The target was a phage tail assembly chaperone-like domain-containing protein from Desulfovibrio, and the binder was a nanobody (VHH).

Target sequence: MSCHVLCNAAGDIEMWDAQPFPGSTLVDYEVVRGWDGKPYKAGEEPPRPVEAFFEALRASRDARLAATDKYMLADYPISEDNLALVKEYRAALRDLPEQPGAPWDGGGEVTPWPIMPEV

Starting nanobody: QVQLVESGGGLVQPGGSLRLSCAASGFYFLFYIMYWVRQPPGKGLEWVSGIAPNGHLTIYADSVEGRFTIIRDNDKKMVYLQMTSLKTEDTAVYYCAKGSSLSSEYGFDYEGQGTQVTVSS

Structure prediction before any mutation:
């Protein structure tokens, strides 16, 4: 496929469009955004850094666990039923990185987060 | 405890359609990814599809993408698998599964008896 591009002096794609625009050059390839948000010639985008995405997922999961730590205190005023619900929620959070398809977007909006219970 | 009850299977010709249903109970449905898995005759389990708790992410095995659609109804605690353009290779017992820490088996639990789908010319 083809599009119109404008590159900087180093050869990096700065702008692209299906239609010509001032300073653009017609090229015989498509432009896609890589995982880092930057434009690349299709097929040349860098590989997804799976390990970094798992680190981000686990960090975000740990933050969500920490938001419920208060309910685990022995003297916190919480019903027995709500405590059991929070414990199940925390277990679901701990299991999330082991699910098929992990790490998704590394803990962002695409990540299939358990829905936090109202307690 | 956890119950997953599958239904809707049957005998269809190639190119046909079926809709599988799964009624879930005994756990907090909104915490879990829900999956469909299947066991073809004489083979092990294979993953088919998954759907996030909020329903926004759906994922499919390459062999079924474009033909199957996973749906969840959080109010009714139901999971569905709409199957179209069925092939003989889709013949299997289909199970609904809850996501879990079972890392050796794709990280999910299945408890139901499954529902048989047979695609036969």
């Amino acid at each position: 496929m083809s599009c119109h591009v404008l590159c900087n002096a180093a050869g990096d794609i700065e702008m692209w469009d299906a239609q010509p625009f001032p300073g653009s050059t017609l090229v015989d390839y498509e432009v896609v955004r890589g995982w880092d948000g930057k434009p690349y010639k299709a097929g040349e985008e860098p590989p997804r850094p799976v390990e970094a995405f798992f680190e981000a997922l686990r960090a975000s999961r740990d933050a969500r666990l920490a938001a419920t730590d208060k309910y685990m205190l022995a003297d916190y005023p919480i019903s027995e039923d709500n405590l059991a619900l929070v414990k199940e929620y925390r277990a679901a959070l701990r299991d999330l990185p082991e699910q098929p398809g992990a790490p998704w977007d590394g803990g962002g909006e695409v990540t299939p987060w358990p829905i936090m219970p109202e307690v | 405890q956890v119950q997953l009850v599958e239904s809707g299977g049957g005998l269809v010709q190639p190119g046909g359609s079926l809709r599988l249903s799964c009624a879930a109970s005994g756990f907090y449905f909104l915490f879990y990814i829900m999956y469909w898995v299947r066991q073809p005759p004489g083979k092990g389990l294979e993953w088919v599809s998954g759907i996030a708790p909020n329903g926004h992410l759906t994922i499919y095995a390459d062999s079924v993408e474009g033909r199957f659609t996973i749906i969840r109804d959080n109010d009714k605690k139901m999971v569905y698998l709409q199957m179209t353009s069925l092939k003989t290779e889709d013949t299997a017992v289909y199970y609904c599964a809850k996501g879990s820490s079972l890392s050796s088996e794709y990280g999910f639990d299945y408890e139901g008896q499954g529902t048989q789908v047979t695609v036969s010319s």

The site ran from a helical stretch of the target, L85 to E98, into loops spanning Q99 to P117. At the start, binder Y28, F31 and Y32 met the helix around E88, while binder L30, I33, Y35, A52, P53 and L57 lay along the loops. Numbering is sequential along each chain and follows no antibody scheme. All structures and binding outcomes here were computed, with no measured affinities behind them. Each step was compared with the incumbent, the best design up to that point.

Step 1 changed F to A at position 31, where the ring had rested against target E88, Y89, P114, I115 and P117. Predicted affinity went up, and the variant became the incumbent. A31 only grazed the site, but binder Y28 gained contact with target E88 and P117 and a hydrogen bond to the I115 backbone, while binder Y32 stopped packing against E88. Removing the ring probably let Y28 settle in.

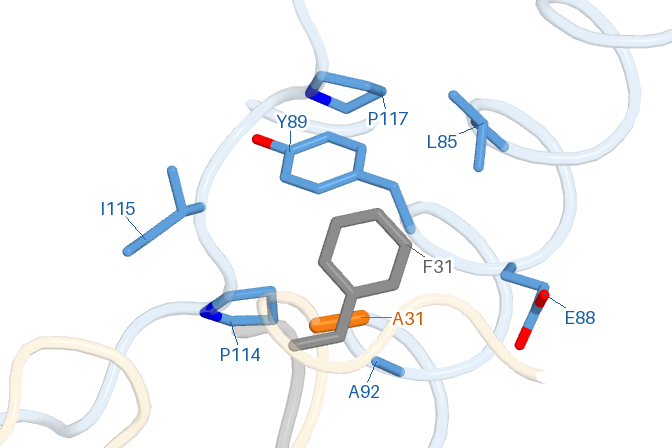
F to A at position 31, old side chain gray and new orange, with target residues including E88, Y89 and I115 in blue. In every panel, a dashed line is a polar contact in that particular model; the description keeps to bonds found in a majority of the models.

Step 2 combined F to Y at position 27 with P to F at position 53. F27 had brushed target E88, and P53 had nestled against target P112, W113, P114 and I115. The variant was predicted to bind far worse and was dropped. No reliable binding arrangement emerged. A phenyl ring may have overfilled the space at 53, though the two substitutions were not separated.

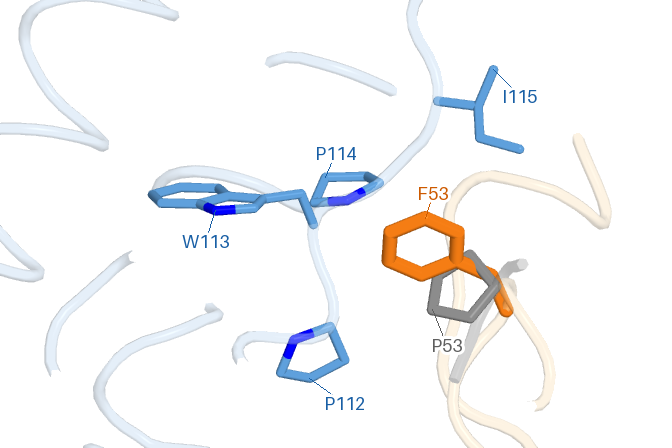
P to F at position 53, beside target P112, W113, P114 and I115.

Step 3 changed L to H at position 102, which had leaned on target P100. With this substitution, recognition of the target was expected to continue about unaltered, so the incumbent stayed. H102 held no lasting contact, while the backbone of binder G107 gained a hydrogen bond to target Q99. The loss and the gain may have offset each other.

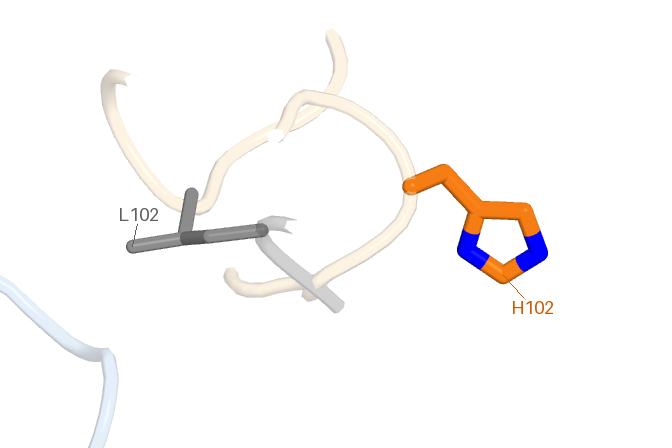
L to H at position 102, with the old binder laid onto the new pose and no target residue near enough to draw.

Step 4 paired I to L at position 33 with S to H at position 100. I33 had touched target Q99, W104 and P112, and S100 had skimmed target D95 and Q99. The affinity prediction was sharply down, and neither was kept. L33 no longer reached W104, and H100 remained marginal. Binder Y32 also lost its hydrogen bond to target E88, and binder P53 its contact with target W113. Either the altered branching or the bulkier histidine could have disturbed the fit.

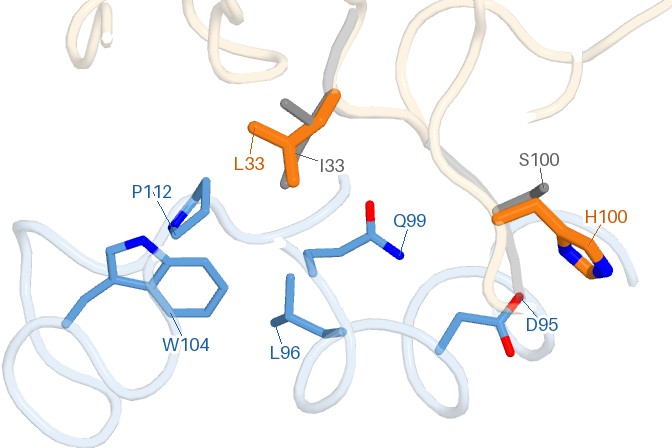
I to L at position 33 and S to H at position 100, near target D95, Q99, W104 and P112.

Step 5 changed A to V at position 31, which had sat just within reach of target E88, Y89, A92, P114 and I115. The valine variant bound far worse in the model, and A31 stayed. The complex could not be placed with confidence. Size alone was a poor explanation, since the larger phenylalanine had been accommodated. Branching close to the backbone may have crowded this spot.

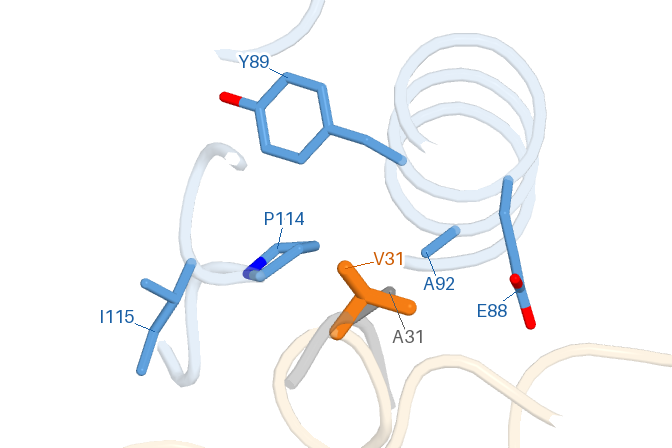
A to V at position 31, among target E88, Y89, A92, P114 and I115.

Step 6 changed Y to E at position 35. The tyrosine had hydrogen-bonded to target Q99 and lain against target P100. Recognition was predicted to deteriorate severely, and the substitution was discarded. There was no dependable pose to inspect. Glutamate is shorter and has no ring to cover a proline, so it probably gave up that packing while bringing a charge into the interface.

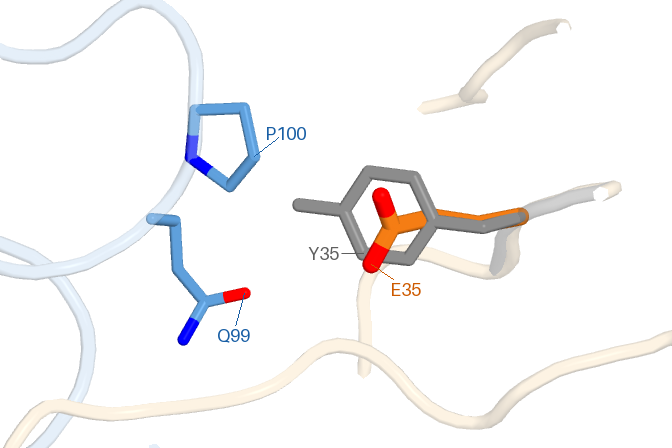
Y to E at position 35, laid onto the earlier design's pose beside target Q99 and P100.

Step 7 changed Y to N at position 28. Y28 had packed against target L85, E88 and P117, bonding to E88 through its backbone and to the target I115 backbone through its hydroxyl. Computed affinity fell steeply, and Y28 was retained. N28 kept the helix contacts and added a hydrogen bond to the L85 backbone, but lost I115 and P117. It was apparently too short to bridge helix and loop.

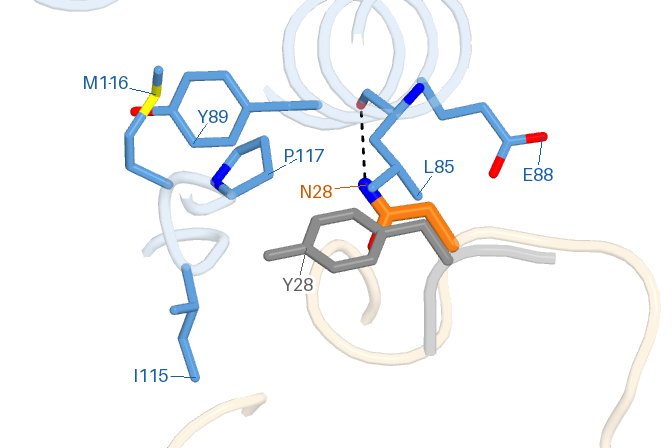
Y to N at position 28, with target L85, E88, I115 and P117.

Step 8 combined Y to N at position 35 with P to L at position 53. Y35 had engaged target Q99 and P100, and P53 the target stretch from P112 to I115. The variant was expected to bind far worse and was set aside. Its position on the target was uncertain. Two separate loop contacts had been altered together, and either could have accounted for the decline.

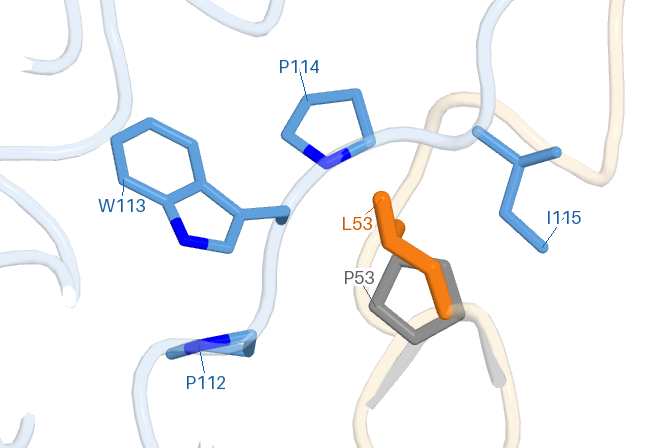
P to L at position 53, laid onto the earlier design's pose against target P112 to I115.

Step 9 joined A to L at position 31 with Y to H at position 35. A31 had lightly met the target helix and the loop at P114 and I115, while Y35 had held target Q99 and P100. Modelled recognition deteriorated greatly, leaving the incumbent in place. No trustworthy complex resulted. Leucine may have crowded binder Y28, and histidine may have fallen short of Q99, but neither effect was isolated.

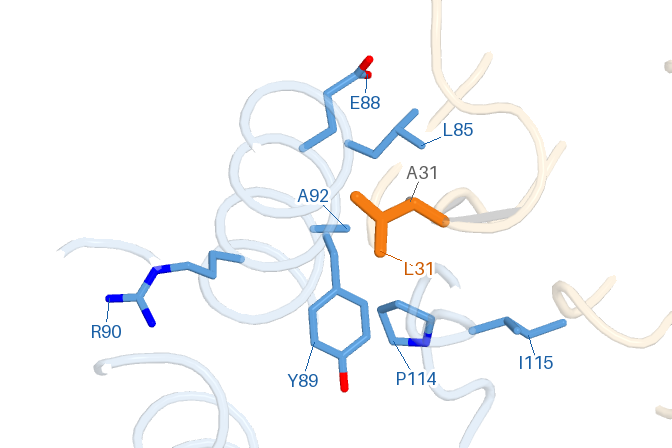
A to L at position 31, laid onto the earlier design's pose near target E88, Y89, A92, P114 and I115.

Step 10 made P to L at position 53 alone, replacing the ring that had fitted against target P112 to I115. Predicted affinity was down by a wide margin, and proline stayed. The model found no convincing placement, so this substitution was damaging even without its partner from step 8. Proline is compact and restrains the backbone, and both properties plausibly helped it match this loop.

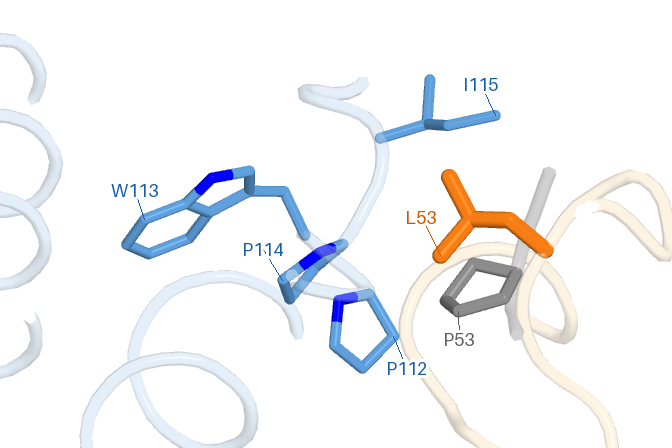
P to L at position 53, with target P112, W113, P114 and I115.

Step 11 paired Y to R at position 28 with Y to F at position 35. Y28 had linked target L85 and E88 to I115 and P117, and Y35 had met target Q99 and P100. The variant was computed to bind far worse and went no further. Its contacts could not be assigned reliably. Phenylalanine lacked the hydroxyl for Q99, and arginine brought charge to a largely nonpolar patch, so either might have been responsible.

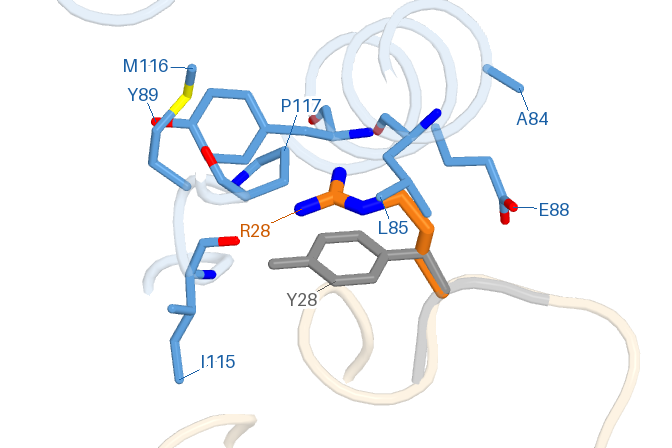
Y to R at position 28, laid onto the earlier design's pose near target L85, E88, I115 and P117.

Step 12 changed A to Y at position 52, whose methyl group had touched target P112. Recognition was expected to suffer badly, and A52 was kept. Y52 reached target V110, T111 and P112 and hydrogen-bonded to the V110 backbone, but the pose shifted. Binder Y32 lost target A92, and target Q99 lost both its packing with binder I33 and its hydrogen bond with binder Y35. The large ring seemed to win local contacts by levering the nanobody off more valuable ones.

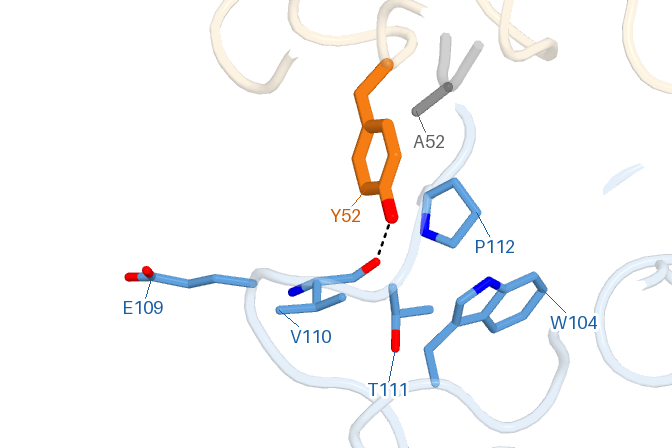
A to Y at position 52, near target V110, T111 and P112.

Step 13 changed F to K at position 27, which had made only glancing contact with target E88. The affinity prediction dropped heavily, and the incumbent stood. No well-defined pose remained. So faint a contact did not explain the result, although phenylalanine may have supported the binder loop carrying Y28 in a way that charged lysine could not.

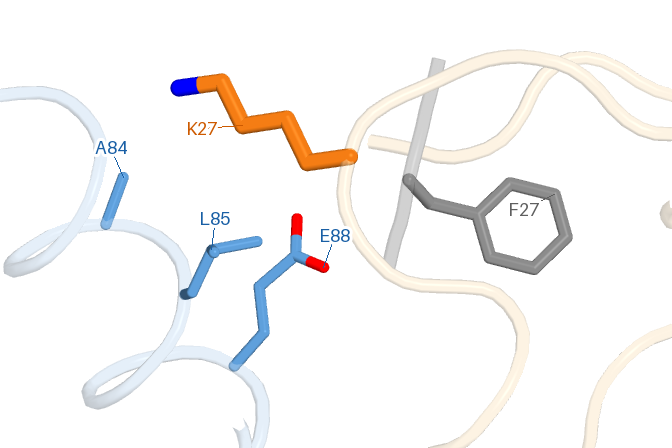
F to K at position 27, near target A84, L85 and E88.

Step 14 changed N to D at position 54, which had lain at the edge of target I115. The variant was predicted to bind better and became the incumbent, carrying A31 and D54. D54 itself still scarcely met I115, but binder H56 now rested on target V110 and hydrogen-bonded to the backbones of target E109 and V110. The benefit looked indirect, perhaps because the carboxylate oriented the nearby histidine or its turn.

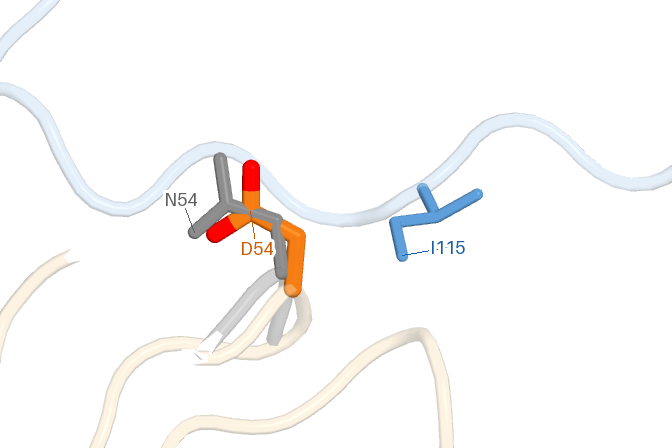
N to D at position 54, beside target I115.

Step 15 changed Y to T at position 35, removing the side chain that had bonded to target Q99 and covered target P100. Recognition deteriorated sharply in the prediction, so Y35 remained. T35 found no stable contact. Binder H56 also lost its packing against target V110, and binder S101 its hydrogen bond to target D95. Like glutamate, threonine probably lacked the reach and flat surface needed here.

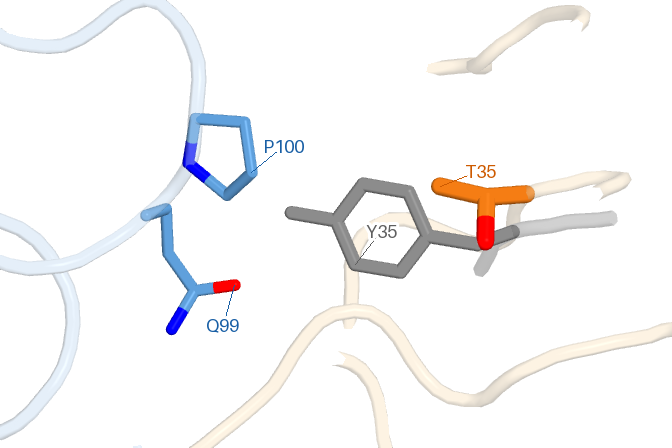
Y to T at position 35, with target Q99 and P100.

Step 16 combined L to I at position 57 with Y to F at position 106. L57 had rested on target V110, and Y106 had just brushed target P100. Predicted affinity went down, and the pair was dropped. Both new residues preserved those contacts, but binder H56 lost its packing against V110 and its bond to that residue's backbone. Altered branching next to H56 was a plausible cause, though position 106 could not be excluded.

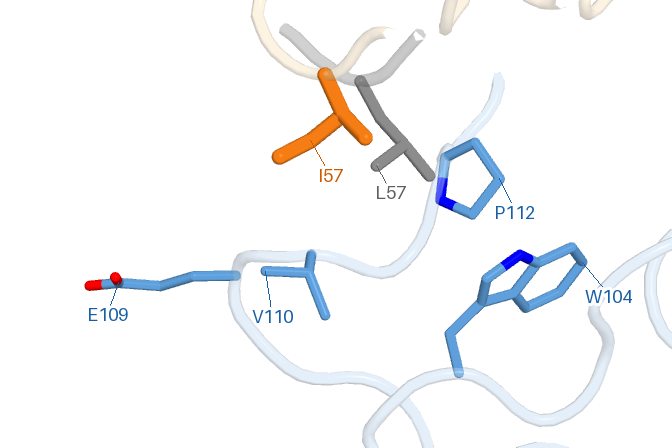
L to I at position 57, near target W104, E109, V110 and P112.

Step 17 paired F to M at position 27 with S to G at position 100. F27 had grazed target E88, and S100 target D95 and Q99. The variant bound better in the model, and both substitutions entered the incumbent. The new residues were just as peripheral, and binder S101 lost a hydrogen bond and packing with D95, so the contacts did not explain the gain. Methionine may have preserved nonpolar support while glycine eased the backbone, but neither could be credited alone.

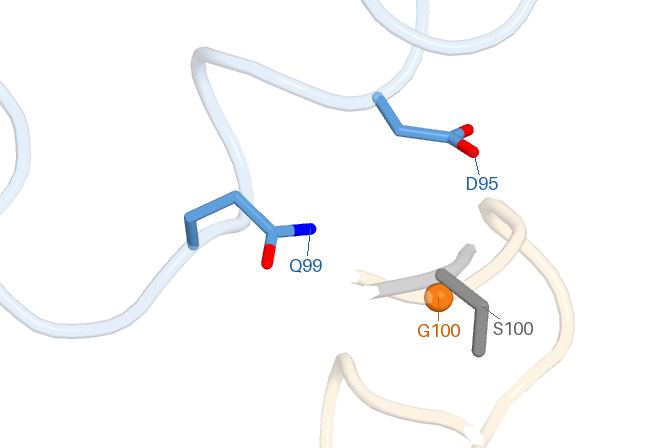
S to G at position 100, beside target D95 and Q99.

Step 18 changed Y to L at position 28. The tyrosine had contacted target L85, E88, I115 and P117, with its hydroxyl bonded to the I115 backbone. Recognition was expected to deteriorate, and Y28 stayed. L28 kept L85, P117 and both the packing and the backbone bond with E88, and it added target Y89, but it lost I115. Nonpolar bulk apparently replaced only part of what tyrosine supplied.

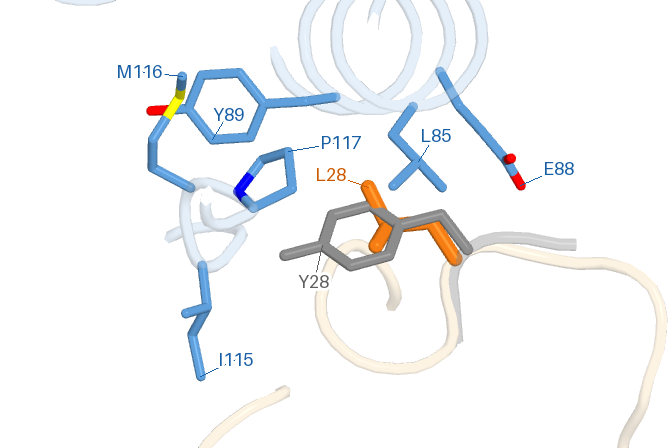
Y to L at position 28, among target L85, E88, Y89, I115 and P117.

Step 19 joined A to H at position 52 with G to I at position 99. A52 had sat against target P112, and binder G99 had hardly met target Q99. Computed affinity was far down, and neither was adopted. H52 contacted target V110, T111 and P112 and bonded to the V110 backbone, while I99 pressed on Q99. However, binder Y35 lost target P100, and binder H56 lost its hold on V110. Crowding at 52 would fit step 12, though I99 may have contributed.

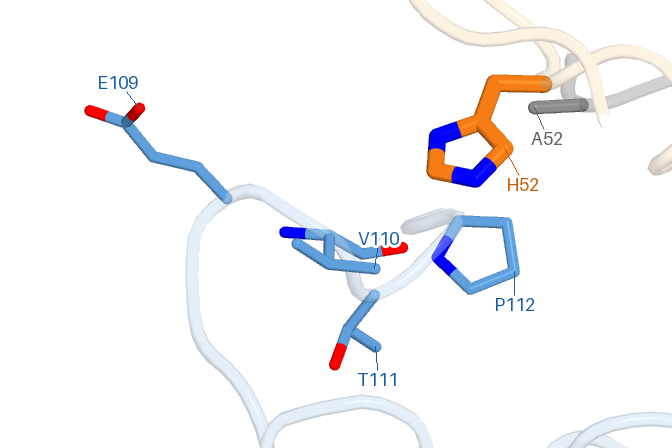
A to H at position 52, near target E109, V110, T111 and P112.

The best design of the series came from step 17 and was predicted to bind far better than the start, with a confidently modelled interface. It carried F to M at position 27, F to A at position 31, N to D at position 54 and S to G at position 100.

Final nanobody: QVQLVESGGGLVQPGGSLRLSCAASGMYFLAYIMYWVRQPPGKGLEWVSGIAPDGHLTIYADSVEGRFTIIRDNDKKMVYLQMTSLKTEDTAVYYCAKGGSLSSEYGFDYEGQGTQVTVSS

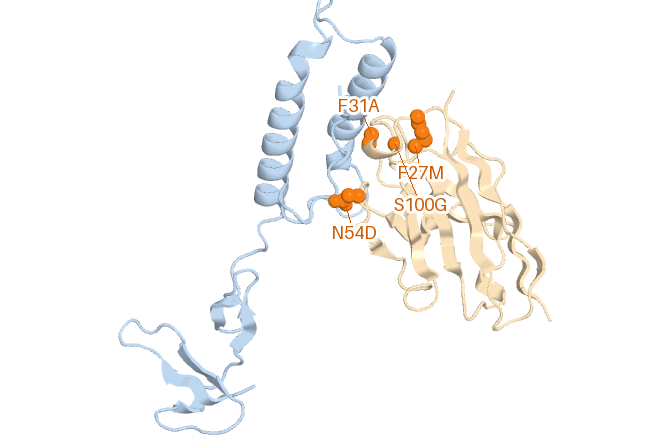
The whole final complex, with the target pale blue, the binder pale orange and the side chains that differ from the start as orange spheres.

The predictions favored a binder that held the target's helix and loops together. Tyrosine suited binder positions 28 and 35, where it offered both a packing surface and a far-reaching hydroxyl. Y28 bridged target L85 and E88 to I115 and P117, and Y35 engaged target Q99 and P100. Compact A52 and P53 fitted the target loop around P112, with binder I33 reaching target W104. Binder L30 paired with the target I115 backbone and binder Y32 bonded to target E88, although neither was varied.

Around those contacts, the predictions favored residues that seemed to help their neighbors fit: alanine at 31 near Y28, and aspartate at 54 near H56. Methionine at 27 and glycine at 100 were supported only as a pair. The predictions argued against replacing Y28, Y35 or P53, and against valine at 31, lysine at 27 or a large ring at 52, where added contacts came at the expense of established ones.